# Side-chain swaps in a nanobody against gacQ

The target is Rho GTPase-activating protein gacQ from *Dictyostelium discoideum*.

Target sequence: GSLPFLFEEELPTILVQTIDYLQLFGLQTPGIFRENGSLASIQSYRSLYDNDKPVNFPPHEAHVVASLLKAYLRELKVPLCTFEHYDMFIACESIADEKVKVELLKKVIAHLPPFNRKVMKYIFSFLQKVVENSNVNKMTPDALSIVFLPTILRPQANTDLEILQFTVEDSKSTKTLMSSILLNYDEIF

Starting nanobody, numbered sequentially along the chain: EVQLVESGGGLVQPGGSLRLSCAASGFNFMKNEAIHWVRRAPGKGEELVARIYPDSGSTYYADSVKGRFTISADISKNTAYLQMNSLRVEDTAVYYCARGWDMVYYFSVYSLYDHWGQGTLVTVSS

Predicted starting complex, target first:
Amino acid sequence: GSLPFLFEEELPTILVQTIDYLQLFGLQTPGIFRENGSLASIQSYRSLYDNDKPVNFPPHEAHVVASLLKAYLRELKVPLCTFEHYDMFIACESIADEKVKVELLKKVIAHLPPFNRKVMKYIFSFLQKVVENSNVNKMTPDALSIVFLPTILRPQANTDLEILQFTVEDSKSTKTLMSSILLNYDEIF
Amino acid sequence: EVQLVESGGGLVQPGGSLRLSCAASGFNFMKNEAIHWVRRAPGKGEELVARIYPDSGSTYYADSVKGRFTISADISKNTAYLQMNSLRVEDTAVYYCARGWDMVYYFSVYSLYDHWGQGTLVTVSS
Repeated sequence: GSLPFLFEEELPTILVQTIDYLQLFGLQTPGIFRENGSLASIQSYRSLYDNDKPVNFPPHEAHVVASLLKAYLRELKVPLCTFEHYDMFIACESIADEKVKVELLKKVIAHLPPFNRKVMKYIFSFLQKVVENSNVNKMTPDALSIVFLPTILRPQANTDLEILQFTVEDSKSTKTLMSSILLNYDEIF
Repeated sequence: EVQLVESGGGLVQPGGSLRLSCAASGFNFMKNEAIHWVRRAPGKGEELVARIYPDSGSTYYADSVKGRFTISADISKNTAYLQMNSLRVEDTAVYYCARGWDMVYYFSVYSLYDHWGQGTLVTVSS
């Protein structure tokens, strides 16, 4: 299931295994991270991870594995970007000057707990490879912003309905945040 | 400004066919969003009927319409279509075109929509 927070000592097994798989089998997959895998398959793999059972993904499961990675991140009790820094990330979106925006994003990310920053660096390094293959997979930085940003950034909310509503509103108002991070990865991390 | 304009609704007998159109403006279909057809029957909630990502051609259909309905997109006209064949009385509804994406959250798939058309009425009646 969901972890209540990230630990300093090592990257979570599910994170490493899903990203390793996607680097081999997902980079050329049209709509990766946008299209969902079978819900039954996603739930089956989640159960295996929840019970510390071995997980082996067959070669043609890229949508399932991408969906599983997103579900893991979305279901963390405290999102990767934390509730504390949510308003700071949102404020960065309103900055018109890209260089100023990138400088502030670098500062906000540096303020995250060190392990959260490490995990973000790891994930975004992989997402750069997704973007590099966007001619085939169709996942531009803007496409990833809509579908991936809600898995790592959300405000504190009382109900699942509120979370879904914020997801829609944030997609309208945070159109370039992930693009700025992805396109300026080396400067930010 | 994103706009979605539906057309092609009307009255049709059971077993008949109808083709709905959704003309989009204010965004390019080669972008990252999906076009959905959603219907609302009298006294009922929303039902996602079909969804297409025009850039990849990937589609989804509700079980209730599989084999009878076909969603498609003409990128050059920035227009999506819903071909509805073998229509049944229970297909009677207002059909909406909506832009958005699908998300897995816990044990469910949710379709999230950021823009809606005004709807077009389809009545299937003898």

Every structure and outcome below is a computed prediction that no experiment has checked.

## N32Y

After N32Y in CDR1, the nanobody is predicted to hold the target far more loosely than the starting design, our first template. N32 rests against the target's A143, in a helix. With tyrosine there is no reliable bound pose to inspect, though a plausible inference is that the ring is too bulky for this spot. N32 stays.

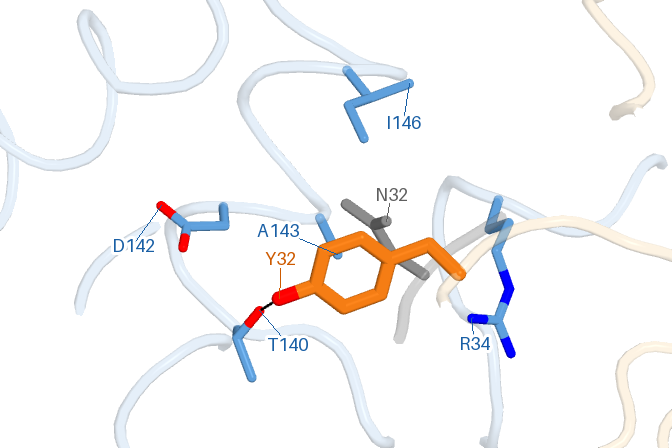
N32Y near target residues D142, A143 and I146, with the old side chain gray, the new one orange and the target's residues blue. Here and below, any dashes link polar atoms that lie close in one sampled model; the text counts only contacts that most of the models share.

## V104S

With V104S in CDR3, the modelled grip on the target is much less firm. Valine sits against the target's N36 and I42, while the serine mutant cannot be placed with confidence. A small polar group may be a poor substitute for valine's branched, greasy surface. The template keeps V104.

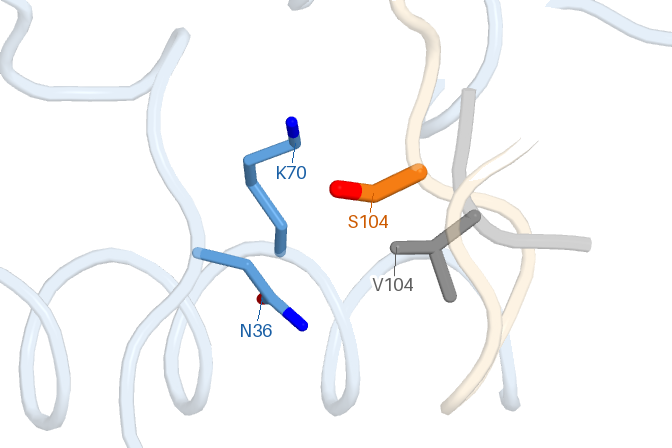
V104S beside target residues N36 and K70, with the old binder laid onto the new pose.

## N32S

The predicted interaction benefits from N32S. Serine keeps asparagine's contact with target A143. Further away, the binder's W101 picks up target T167, and its V104 trades target I42 for L39. Taken with the tyrosine result, this suggests that a small side chain suits position 32. This mutant becomes the template.

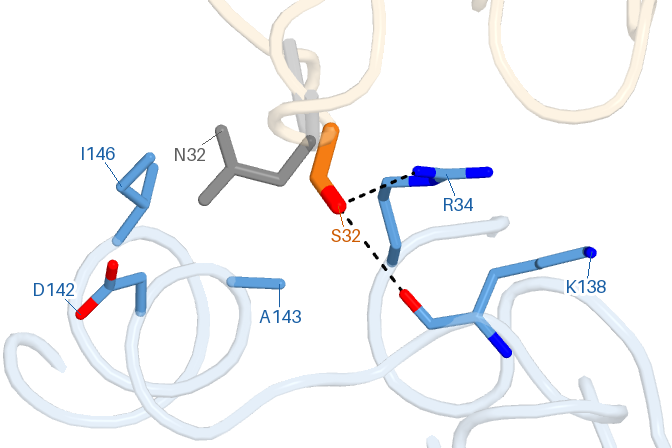
N32S with target residues R34, A143 and I146.

## F107N

After F107N in CDR3, the binder is expected to hold on about as tightly as the template. Phenylalanine leans on Q43 in a target helix, and asparagine hydrogen-bonds to it instead. The ring appears dispensable, but the template keeps F107.

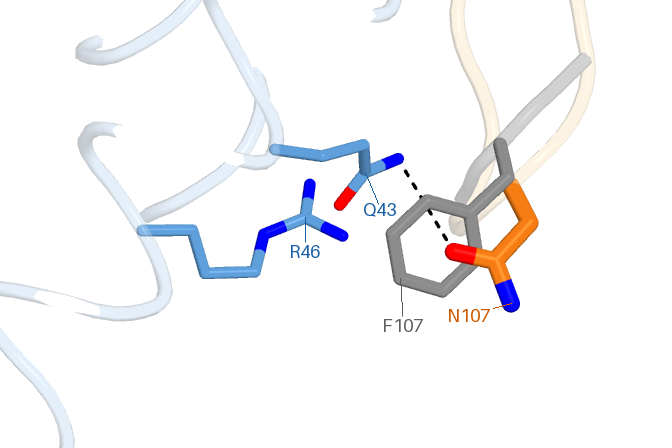
F107N beside target residues Q43 and R46.

## F107I

With F107I, the modelled hold is roughly as firm as before. Isoleucine lies against target Q43 as the ring did, while contacts elsewhere come and go. A smaller hydrophobic group seems to serve equally well, and the swap is not kept.

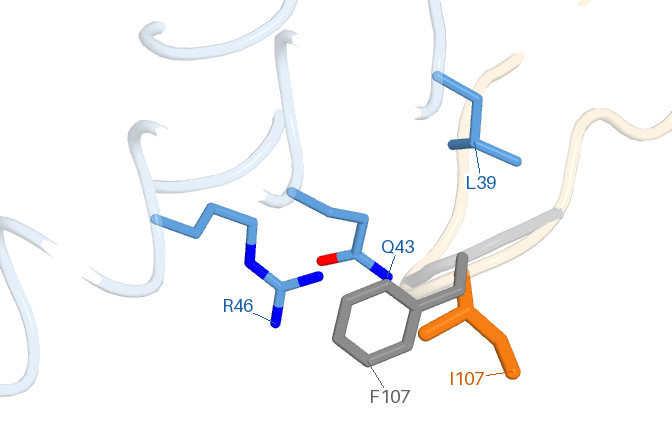
F107I with target residues L39, Q43 and R46.

## F107Q

The computed interaction suffers badly with F107Q. No dependable pose emerges, so the fate of the contact with target Q43 is unknown. Glutamine is just one methylene longer than the tolerated asparagine, and the contacts do not explain the gap. The template is unchanged.

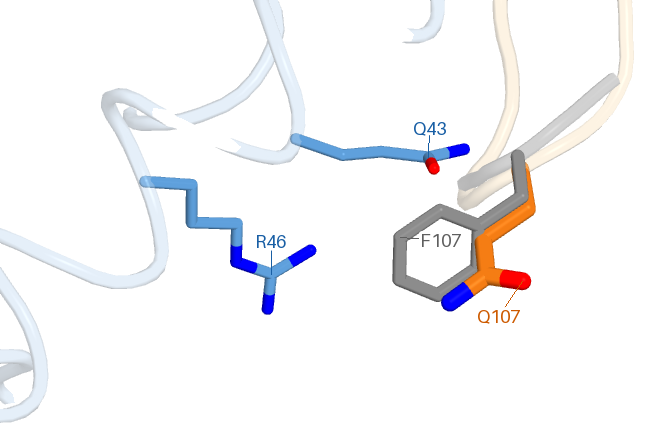
F107Q near target residues Q43 and R46.

## F107D

After F107D, the binder is predicted to hold on slightly more tightly than the template. Aspartate replaces the ring's packing with a hydrogen bond to target Q43. Elsewhere, binder S32 gains a backbone hydrogen bond to target R34, and binder Y106 loses one to target E75.

Asparagine also bonds to Q43 without benefit, so the difference may be aspartate's negative charge near the target's R46. F107D joins the template.

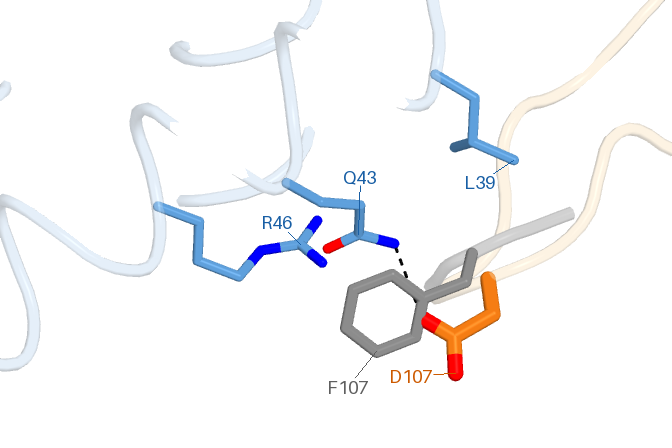
F107D alongside target residues L39, Q43 and R46.

## D55E and Y105M

With D55E in CDR2 and Y105M in CDR3, the predicted hold is far less firm. Glutamate preserves aspartate's salt bridge to target R34 and its contact with target K138. Methionine still meets the target's D160 and I163 and adds L164, but loses tyrosine's hydrogen bond to D160 and its packing against R74.

That makes Y105M the likelier cause, although neither swap is tested alone. Both are dropped.

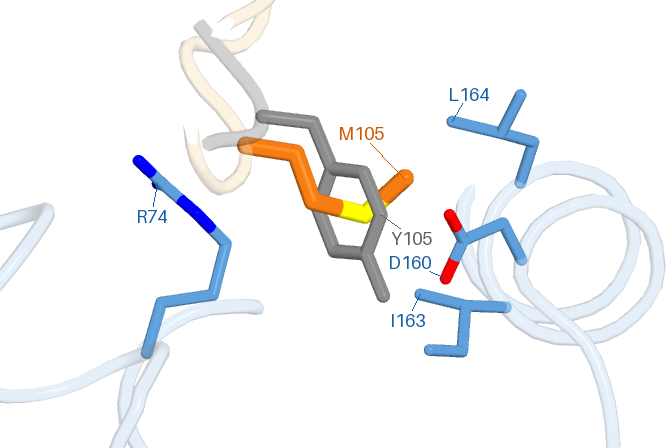
Y105M among target residues R74, D160, I163 and L164.

## D55F and W101Y

The modelled interaction suffers when D55F is paired with W101Y in CDR3. Phenylalanine spreads over the target's loop residues P30, G31, R34 and E35, but cannot form the salt bridge. At 101, tyrosine stays on target I146 and hydrogen-bonds to its backbone, gaining V147 while losing tryptophan's reach to V168 and S171. Either swap could be responsible, and neither is kept.

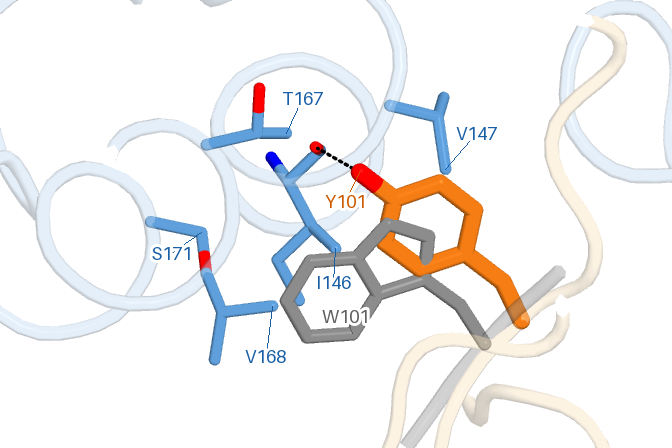
W101Y with target residues I146, V147, V168 and S171.

## D55Q and V109Y

After D55Q and the CDR3 swap V109Y, the binder is expected to hold on about as tightly as the template. Glutamine gives up the salt bridge and only grazes target R34. Where valine hardly reached target N36, tyrosine settles against the target's N36 and L39 and hydrogen-bonds to the backbone of G37 and L39. A loss and a gain may be cancelling out. The template stands.

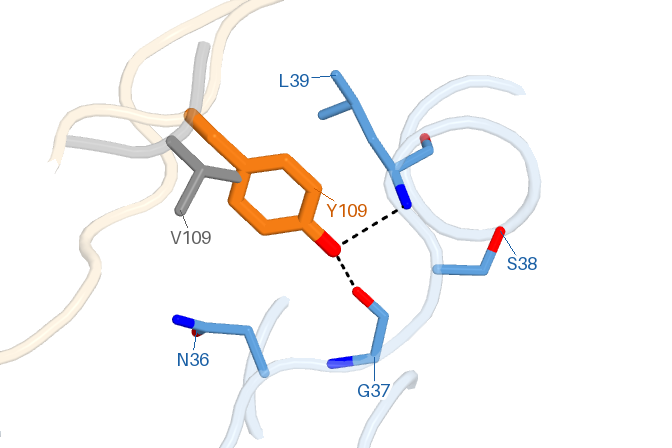
V109Y beside target residues N36, G37, S38 and L39.

## K31H and D55Y

With K31H in CDR1 and D55Y, the binder is predicted to hold the target more firmly. Lysine only brushed target D142, whereas histidine lies against the target's K138 and T140 and makes a backbone hydrogen bond to R34.

Tyrosine covers the target's P30, G31, R34, E35 and K138, hydrogen-bonding to R34 and E35. Aspartate's salt bridge to R34 goes, but binder E33 forms one. A ring with a hydroxyl may suit this polar loop, though the credit cannot be divided between the swaps. Both enter the template.

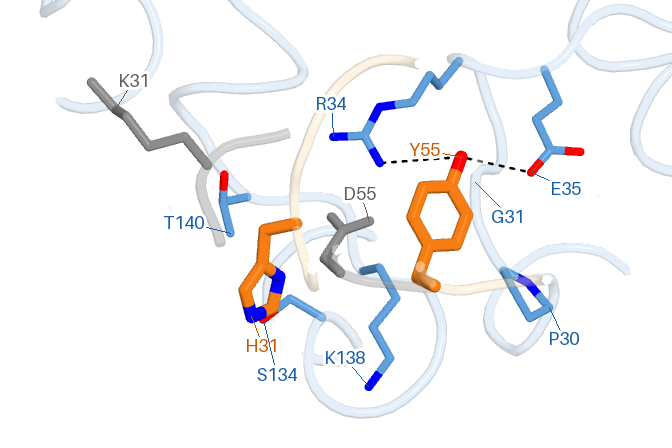
K31H and D55Y with target residues P30, G31, R34, E35, K138 and T140.

## L112Y

The computed interaction suffers with L112Y in CDR3. Leucine nestles against L164, T167 and V168 on a target helix, and tyrosine retains only V168. Binder H31 also loses its packing against target K138 and T140. A compact, branched side chain probably fits this helical surface better than a long, flat one. L112 stays.

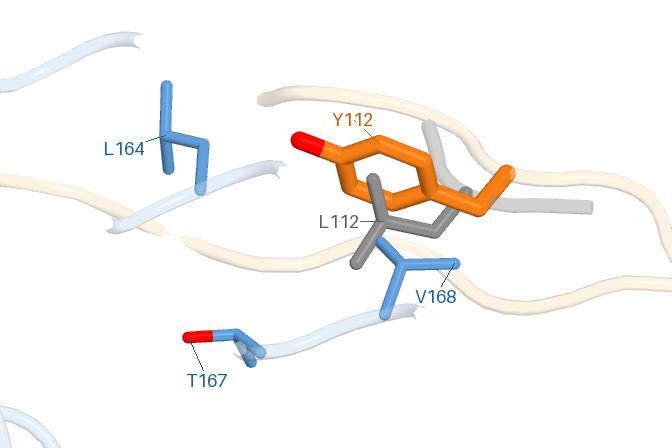
L112Y near target residues L164, T167 and V168.

## Y113M

After Y113M in CDR3, the modelled grip is about as tight as the template's. Both side chains merely skim target V168, which probably explains why the choice matters little. The template keeps Y113.

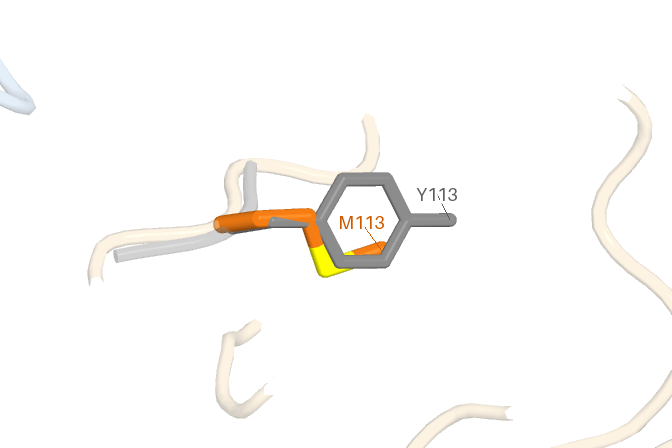
Y113M, with no target residue close enough to be drawn.

## D114L

With D114L in CDR3, the predicted hold is slightly firmer. Aspartate offers a backbone hydrogen bond to target K172, while leucine presses against the target's I146, V168 and K172. It plausibly extends the hydrophobic patch formed by binder W101 and L112, although W101 loses touch with target S171. The swap is kept.

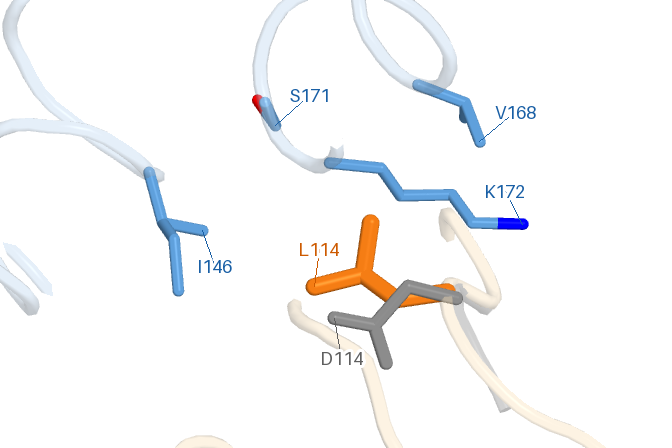
D114L among target residues I146, V168, S171 and K172.

## K31H, N32S, D55Y, F107D and D114L together

The best design in the series carries these five swaps and is predicted to bind far better than the start, with a confidently modelled interface.

Its sequence: EVQLVESGGGLVQPGGSLRLSCAASGFNFMHSEAIHWVRRAPGKGEELVARIYPYSGSTYYADSVKGRFTISADISKNTAYLQMNSLRVEDTAVYYCARGWDMVYYDSVYSLYLHWGQGTLVTVSS

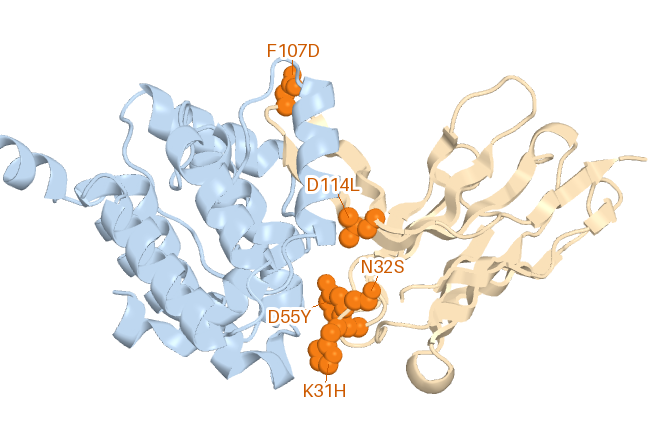
The whole final complex, with the target pale blue, the binder pale orange and side chains that differ from the start as orange spheres.

## What gacQ wants from a binder

At the target loops around R34, E35 and K138, the predictions favor polar rings: binder H31 and Y55 as a pair, supported by Y53, S56 and an acidic E33 to partner target R34. Binder position 32 does best with a small serine.

Against the helical surface formed by target I146, V147, L164, T167 and V168, they favor hydrophobic side chains, with tryptophan at binder position 101 and leucines at 112 and, by a slight margin, 114. Elsewhere in CDR3, the favored design has V104 against target N36 and Y105 hydrogen-bonded to target D160. Position 107 accepts varied chemistry, with a small edge for aspartate, while 113 takes tyrosine or methionine alike.

The predictions argue against tyrosine at 32 or 112, serine at 104 and glutamine at 107. Replacing W101 or Y105 also looks risky, though each is changed only alongside a swap at 55.